# Antibody Fv variants against an ABM domain-containing protein

The target is an ABM domain-containing protein: MKEKLVVVATVIAHQGKEDQLREALLELVSFAKTEPGFVQYDLHVSLERSGEFVFYEIWEDEQSLDLHNNTDSMKAFGAKAGQWIQSVTLNKYKRIS

The starting Fv, numbered sequentially along each chain (H: heavy, L: light, with target residues unprefixed): VH: QVQLQESGPGLVKPSETLSLTCTVSGFSISGKAWHWVRQAPGKGLEWLGVIHYRGKPYYNTPFTSRLTISVDTSKNQFSLKLSSVTAADTAVYYCARQSFATLDHWGQGTLVTVSS VL: EIVLTQSPDFQSVTPKEKVTITCRASQSIGELLHWYQQKPDQSPKLLIKHASTLLSGIPSRFSGSGSGTDFTLTINSLEAEDAATYYCQQSDKTLWTFGQGTKLEIK

The predicted pose of the binder on its target:
Amino acid sequence: MKEKLVVVATVIAHQGKEDQLREALLELVSFAKTEPGFVQYDLHVSLERSGEFVFYEIWEDEQSLDLHNNTDSMKAFGAKAGQWIQSVTLNKYKRIS
Amino acid sequence: QVQLQESGPGLVKPSETLSLTCTVSGFSISGKAWHWVRQAPGKGLEWLGVIHYRGKPYYNTPFTSRLTISVDTSKNQFSLKLSSVTAADTAVYYCARQSFATLDHWGQGTLVTVSS
Amino acid sequence: EIVLTQSPDFQSVTPKEKVTITCRASQSIGELLHWYQQKPDQSPKLLIKHASTLLSGIPSRFSGSGSGTDFTLTINSLEAEDAATYYCQQSDKTLWTFGQGTKLEIK
């Protein structure tokens, strides 16, 4: 049985832009849950570092992640929210337990 | 500028199929998710289902055996078919566009009456 | 399925009063709870998204709060045009649900 694709994306806001980024990131969560190949898409805020957010995502495969990353909604998000983002780190994993 | 308009027969006989089309203007249906919601006279809103342009539809649990939602990109339309209707299916039917987590544009609604 | 239960079902209210409507979710939905207003013979209109974010063009007398399972819509000084039915809606699960509605009428 093929293991699903796990994604951890860390998004860090510019100082002073934390609330704008938070709202923009929340916009993505419910839409992602209608996309082909969606399994899990959860947004977290850091309890330790202000302005740090983490997506924990599970997709059926890498093609599904690629479709998600190329949706009009993701493009609109990038155009609007890019000014508020200090950094993004995206890492892909396979479950081994 | 985005406008949604429901169309279809206003009267459907019991046991037949209710068929509605939502025509979208001012915006392409590609890349968005599209919903059907209904409201029986004097009652609350009932979510029927959603279709993403490139994904499978998702239906509210009571309707999984009777409901079909589909997309026709060439006409910029999406459609609802509800089979084996009864008087309980009498309602105003709305189509709506999903903007992220919410429905930001609604059609004006069309009343469908199920009656002999 | 996530069930949303609103309270009250109906309230007759006096202009200028503060009105509070609640929505309780059967399981935690984070902040993914939204409020709609529906006036007679009209389509629903989005008022508040993500529990507390007021849409542009919506009067500031409307506010929302809550997270998890308990949510509140508040109208701080009711006006006559606020007579309507109010619905909460969750988007935490792929299968969306609406609350049963709360009807406000003016005395």

Every structure and binding effect described here is computed, and none is measured.

## Round 1: H:F100I

The starting design cannot be placed reliably on the target, so the partners of H:F100 in CDR-H3 are unknown. What does trading its ring for a branched isoleucine do?

Predicted affinity is lower, and the starting design stays. The variant's placement is also uncertain, so no contact explains the loss.

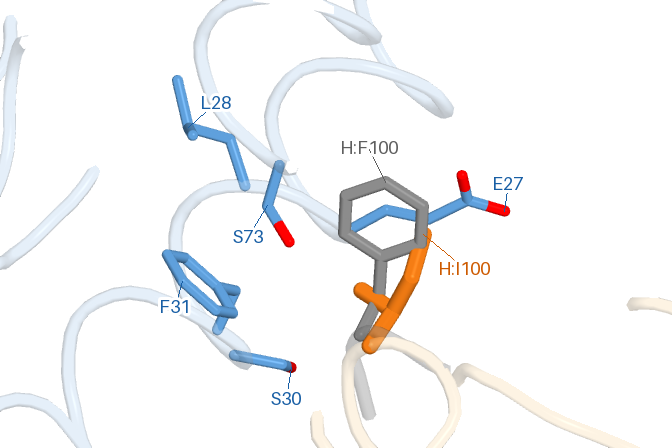
H:F100I, with the old side chain gray, the new one orange, and target residues E27, L28, S30, F31 and S73 blue. The close-ups each come from a single predicted structure, whose polar contacts are dashed; some don't hold up in repeat predictions, and the text doesn't count them.

## Round 2: H:H52G

H:H52 in CDR-H2 likewise has no known partners. How does the design fare when glycine removes this side chain?

It underperforms in silico, and histidine is kept. With neither version settling on the target, the cause remains open.

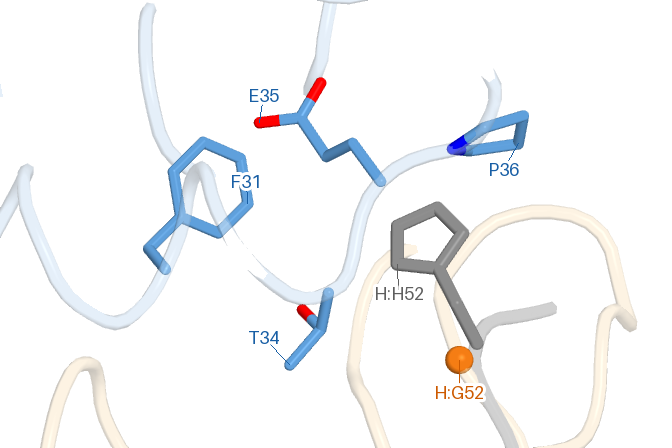
H:H52G with target residues F31, T34, E35 and P36.

## Round 3: L:T53K

No contacts can be assigned to L:T53 in CDR-L2. What happens when this short polar residue becomes a long, positively charged lysine?

The variant comes out ahead in the prediction and becomes the best design so far. It takes up a well-defined position, with L:K53 against E23 on a target helix. Positive charge probably suits this acidic spot, although no salt bridge is modelled.

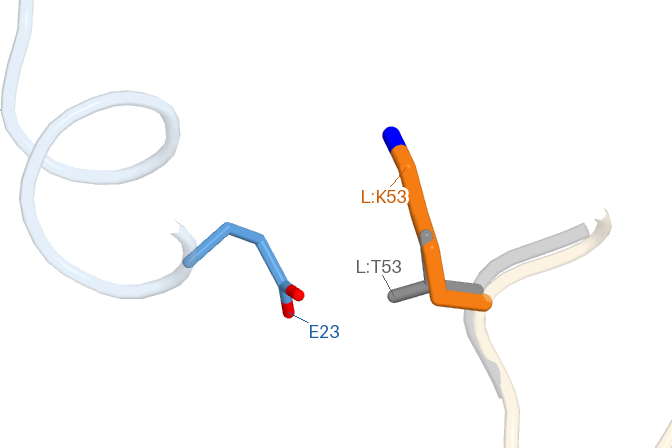
L:T53K with target residue E23.

## Round 4: H:Y53L

H:Y53 in CDR-H2 has no consistent partner on the target. Does it matter if a smaller, nonaromatic leucine takes its place?

The variant is inferior by the score and is set aside. Its binding position becomes uncertain, which hints at an indirect role for tyrosine in this version of the loop.

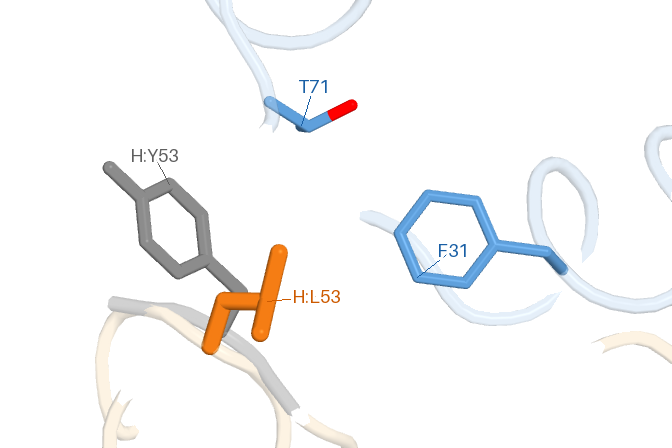
H:Y53L with target residues F31 and T71.

## Round 5: H:H52F

H:H52 rests against F31 and P36. How does phenylalanine, a larger and wholly nonpolar ring, do beside these hydrophobic residues?

Predicted affinity is far lower, so histidine stays. The Fv no longer docks convincingly. The larger ring may crowd the site, but there are no dependable contacts to confirm this.

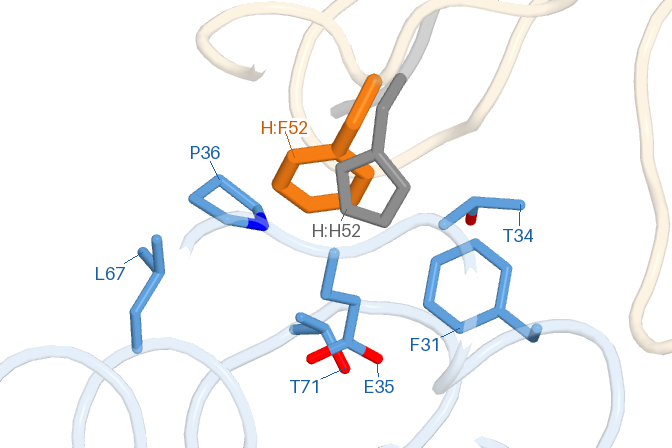
H:H52F with target residues including F31, T34, E35 and P36.

## Round 6: H:Q98M

H:Q98 in CDR-H3 only grazes S30 and F31. What follows from swapping it for methionine, similar in length but without the amide?

The design falls far behind in the prediction, and glutamine is retained. The variant has no trustworthy placement. Glutamine may help shape the loop, since its slight target contacts hardly explain so large a loss.

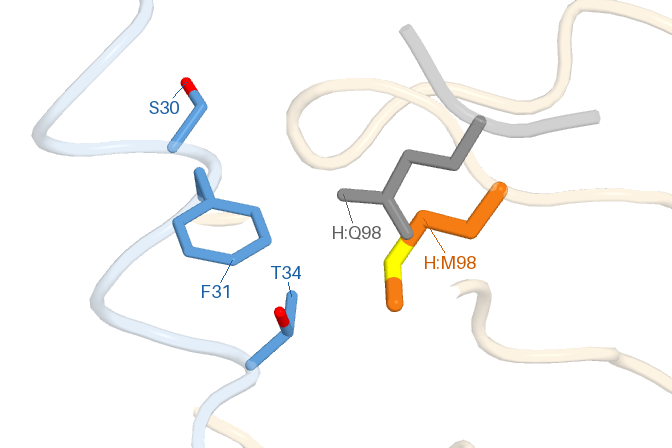
H:Q98M with target residues S30, F31 and T34.

## Round 7: H:A101S

H:A101 in CDR-H3 lightly brushes E27 and S30. What is the effect of adding a hydroxyl by changing it to serine?

This variant outperforms by a wide margin in silico and is carried forward. H:S101 hydrogen-bonds to the backbone of L26, and neighbouring H:F100 now leans on S73. A small polar group plausibly anchors the loop to the helix without crowding it.

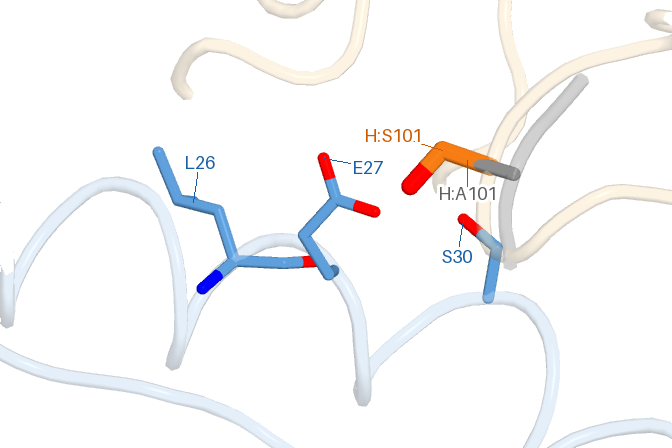
H:A101S with target residues L26, E27 and S30.

## Round 8: H:A33L + L:H50I + L:K53S + L:D92Q

H:A33 in CDR-H1 sits against F31 and T34. In CDR-L2, L:H50 hydrogen-bonds to E23 and lies along E23, L26 and E27, while L:K53 touches E23. L:D92 in CDR-L3 holds K33 through a salt bridge and a backbone hydrogen bond. How do these four substitutions fare together?

They are far inferior by the score, and none is kept. H:L33 retains alanine's partners and L:S53 hydrogen-bonds to E23, but L:I50 loses E23 and L:Q92 loses the salt bridge. H:H52 leaves F31 and T34, and H:S101 loses its bond to L26. H:F100 gains L28, and framework residue L:K49 meets E27 but also nears the like-charged K80. Poorer polar pairing is a likely cause, though no single substitution can be blamed.

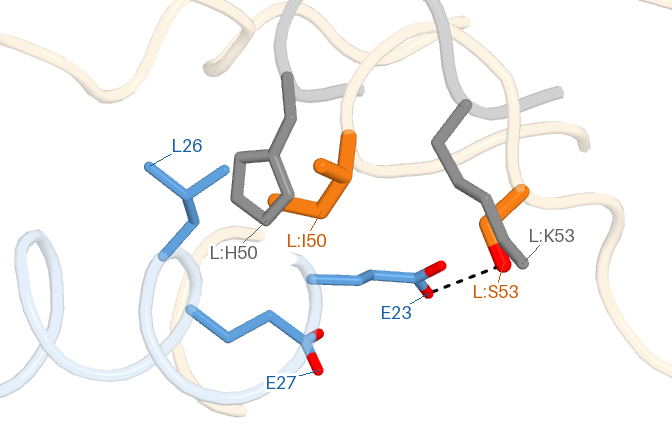
L:H50I + L:K53S with target residues E23, L26 and E27.

## Round 9: H:Y53L

With H:S101 in place, H:Y53 still makes no lasting target contact. How does leucine do in this background?

It comes out behind in the prediction, and tyrosine stays. Leucine finds no regular partner either, and adjacent H:H52 loses its packing against E35 and P36. The two positions appear to influence each other.

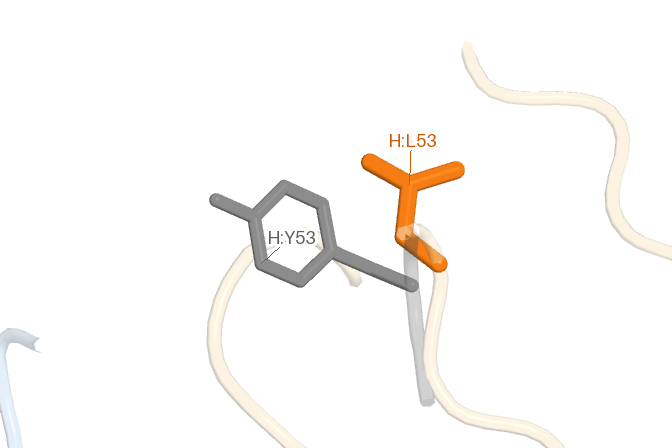
H:Y53L, with no target residue near enough to be drawn.

## Round 10: H:H52G

In the best design so far, H:H52 nestles among F31, T34, E35 and P36. What does glycine do here?

Predicted affinity is lower, and the substitution is dropped. Glycine only skims T34. H:Y53 reaches F31, but H:A33 loses F31, H:F100 loses S73 and H:S101 loses its bond to L26. Tyrosine seemingly cannot make up for the missing packing.

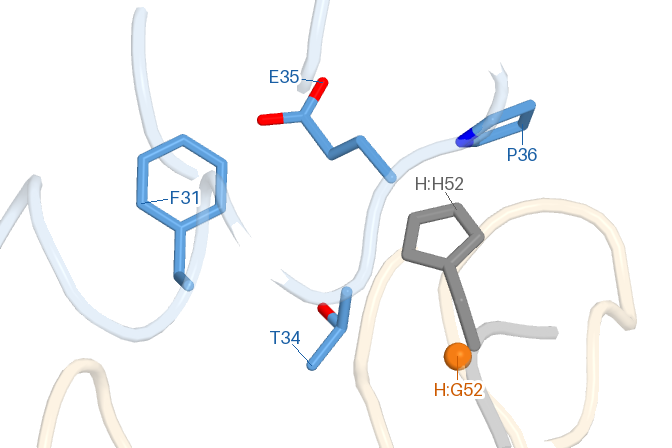
H:H52G with target residues F31, T34, E35 and P36.

## Round 11: H:Q98S

H:Q98 makes only glancing contact with S30, F31 and T34. How does serine, still polar but much shorter, compare?

It underperforms badly in silico, so glutamine remains. As with methionine, the complex loses its defined arrangement, suggesting that polarity alone is not enough at this position.

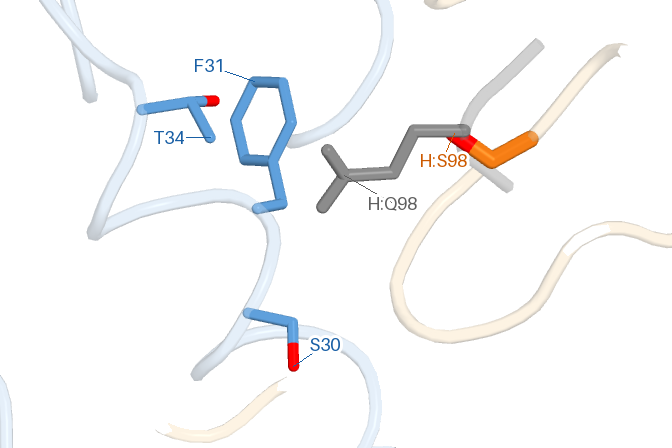
H:Q98S with target residues S30, F31 and T34.

## Round 12: H:K32A + H:G55A + L:S91A + L:D92S

H:K32 in CDR-H1 just reaches F31, as H:G55 in CDR-H2 does P36. In CDR-L3, L:S91 hydrogen-bonds to S30 through both backbone and side chain, and L:D92 pairs with K33. What comes of putting alanine at the first three positions and serine at the fourth?

The combination lands far behind in the prediction and is discarded. Its position on the target is unresolved. Removing the hydroxyl facing S30 and the charge facing K33 could be responsible, but the four effects cannot be separated.

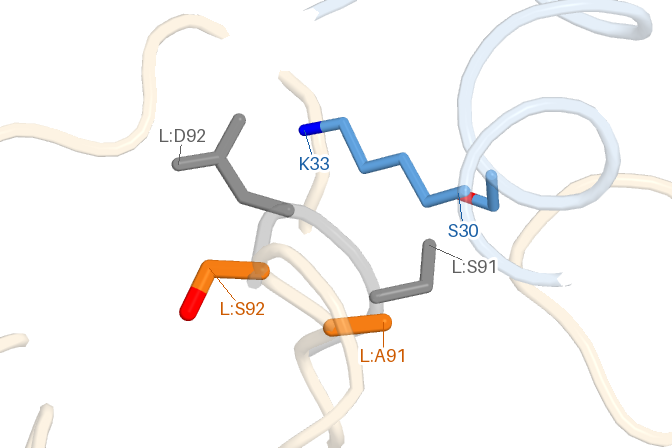
L:S91A + L:D92S, laid onto the earlier design's pose, with target residues S30 and K33.

## Round 13: H:Q98H

H:Q98 still lies at the fringe of S30, F31 and T34. What happens with histidine, which can also donate and accept hydrogen bonds?

Predicted affinity is much lower, and glutamine is kept. Again no reliable complex emerges. The losses with methionine, serine and histidine together suggest that the loop depends on both glutamine's reach and its amide.

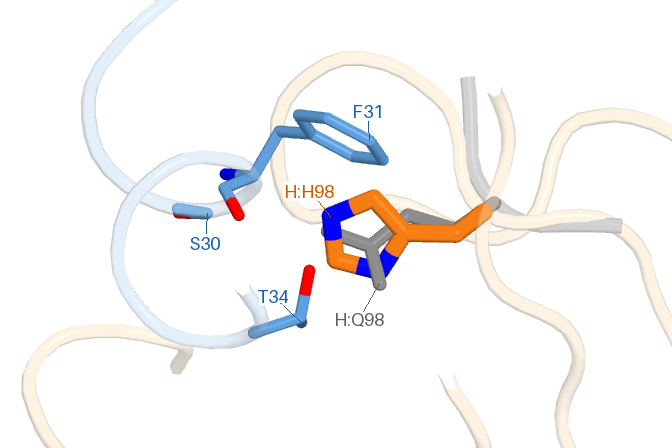
H:Q98H, laid onto the earlier design's pose, with target residues S30, F31 and T34.

## Round 14: H:A33N

The methyl group of H:A33 tucks against F31 and T34. How does a larger, polar asparagine fare there?

The two come out about level in the prediction, and alanine stays. H:N33 hydrogen-bonds to T34, H:H52 to E35 and H:Y58 to the T34 backbone, while H:F100 meets F31. However, H:H52 loses F31 and H:S101 loses its bond to L26, so gains and losses may cancel.

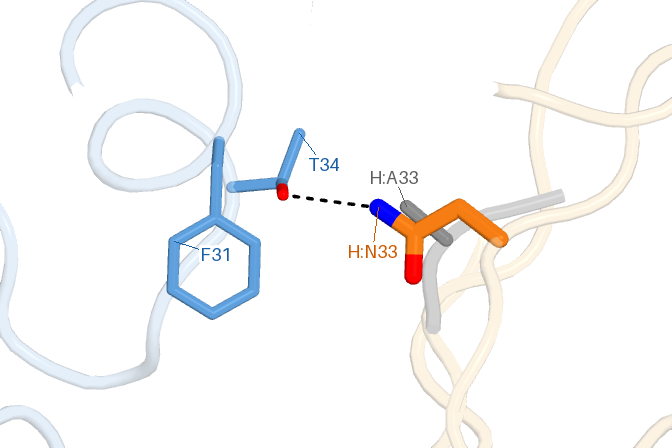
H:A33N with target residues F31 and T34.

## Round 15: L:T94L

L:T94 in CDR-L3 has faint contact with K33 and F38. What does the longer, hydrophobic leucine bring?

The result is inferior by the score, and threonine is retained. L:L94 does press against T34, so the contacts leave the decline unexplained.

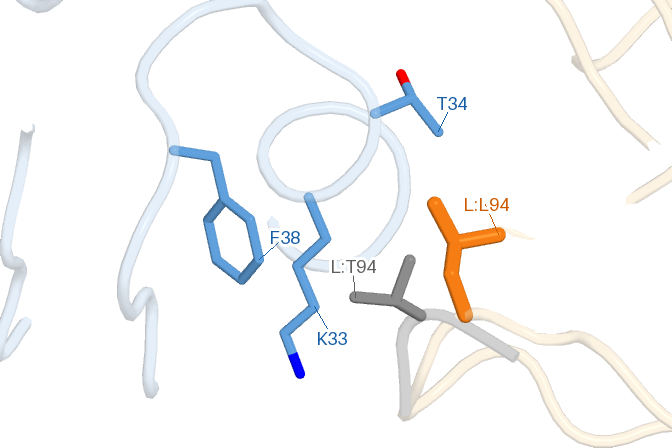
L:T94L with target residues K33, T34 and F38.

## Round 16: H:H52G + H:Y53L + H:P57T + L:K93S

H:H52 lies against F31, T34, E35 and P36, while H:Y53 and H:P57 in the same loop have no regular partners. L:K93 in CDR-L3 grazes K33. What happens when all four change at once?

Predicted affinity is higher, making this the best design so far. H:G52 only brushes T34, but H:L53 now fits against F31, E35 and T71, and its backbone hydrogen-bonds to that of T34. H:R54 gains L67, H:Y58 bonds to the K33 backbone and L:T94 settles against K33. H:T57 and L:S93 make no lasting contact, H:A33 loses F31, and H:S101 loses its bond to L26.

H:H52G and H:Y53L each fall behind alone, so glycine may open the room that leucine needs to reach the target. The other two substitutions could also contribute.

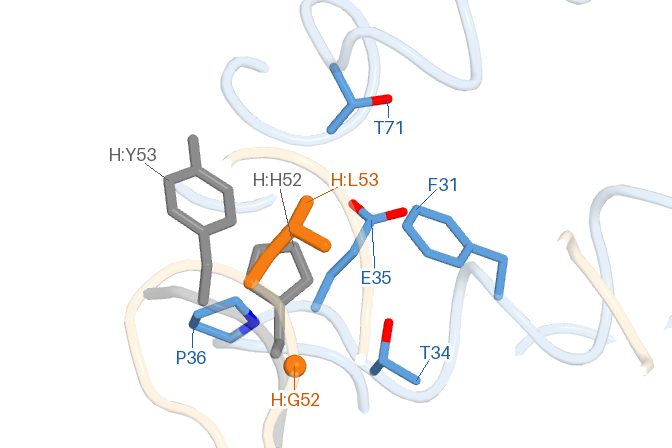
H:H52G + H:Y53L with target residues F31, T34, E35, P36 and T71.

## Round 17: H:G52H

H:G52 offers no more than a light touch on T34. What does restoring histidine do, now that its neighbour is leucine?

The variant underperforms in silico, so glycine stays. Histidine contacts F31, T34 and E35 and hydrogen-bonds to T34 and the F31 backbone. H:L53 gains P36, H:Y58 gains T34 and H:S101 bonds to S30. Yet H:L53 loses E35 and its backbone bond to T34, and H:A33 loses T34. In this background, the loop's close approach seems to be worth more than histidine's added contacts.

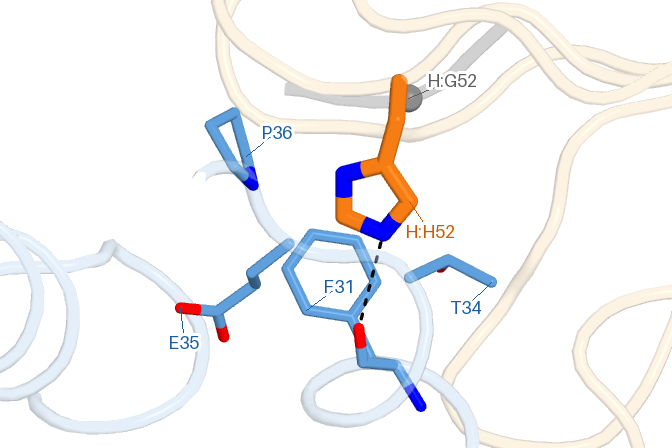
H:G52H with target residues F31, T34, E35 and P36.

## Round 18: H:S99Y

H:S99 in CDR-H3 has no persistent contact with the target. What is the effect of a bulky aromatic tyrosine?

The variant is superior by the score and is kept. Tyrosine has no consistent target partner either, so direct contacts do not explain the gain. It may help steady the loop.

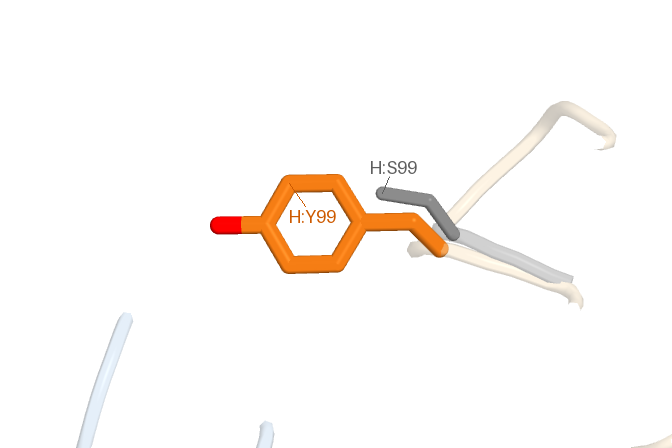
H:S99Y, with no target residue near enough to be drawn.

## The best design and what the target favors

The round 18 design is the best overall and comes out far ahead of the start in the prediction. It carries H:H52G + H:Y53L + H:P57T + H:S99Y + H:A101S + L:T53K + L:K93S, and its interface is modelled with confidence.

Its sequence: VH: QVQLQESGPGLVKPSETLSLTCTVSGFSISGKAWHWVRQAPGKGLEWLGVIGLRGKTYYNTPFTSRLTISVDTSKNQFSLKLSSVTAADTAVYYCARQYFSTLDHWGQGTLVTVSS VL: EIVLTQSPDFQSVTPKEKVTITCRASQSIGELLHWYQQKPDQSPKLLIKHASKLLSGIPSRFSGSGSGTDFTLTINSLEAEDAATYYCQQSDSTLWTFGQGTKLEIK

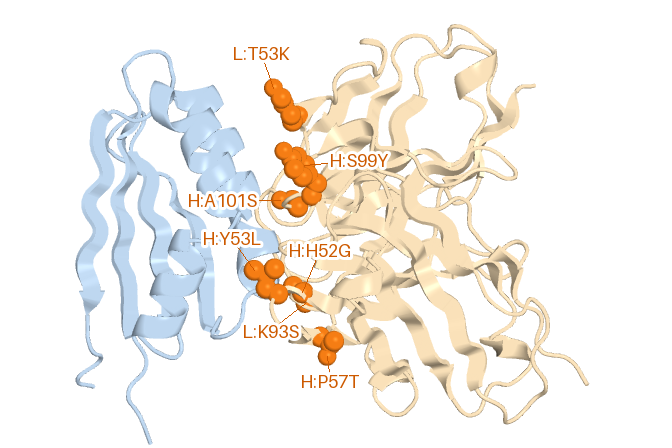
The whole final complex, with the target pale blue, the binder pale orange and the side chains that differ from the start as orange spheres.

The predictions favor a binder that covers the helix from R22 to T34 and the loop after it. The light chain supplies complementary charges, with salt bridges from L:E31 to R22, L:K49 to E27 and L:D92 to K33, and lysine is preferred to threonine at L:53, beside E23. Polar L:H50 and L:S91 hydrogen-bond to E23 and S30, while L:L32 rests on V29 and L:T94 on K33. Most of these roles come from the modelled structure and are not isolated by single substitutions.

In CDR-H2, the predictions favor glycine at H:52 together with leucine at H:53, which covers F31 and E35 and bonds to the T34 backbone. H:R54 lies against P36 and L67, and H:K56 and H:Y58 bond to the backbones of E35 and K33. Nearby, small H:A33 fits against F31 and T34, although asparagine does about as well where it is tried. In CDR-H3, the preferred residues are glutamine at H:98, tyrosine at H:99, an aromatic phenylalanine at H:100 against E27, L28 and S73, and serine at H:101, even though its bond to L26 does not persist.

For predicted affinity, avoid replacing H:Q98, putting phenylalanine at H:52, isoleucine at H:100 or leucine at L:94, and stripping several polar light-chain contacts at once. Treat H:52 and H:53 as a pair, since the predictions disfavor either substitution made alone.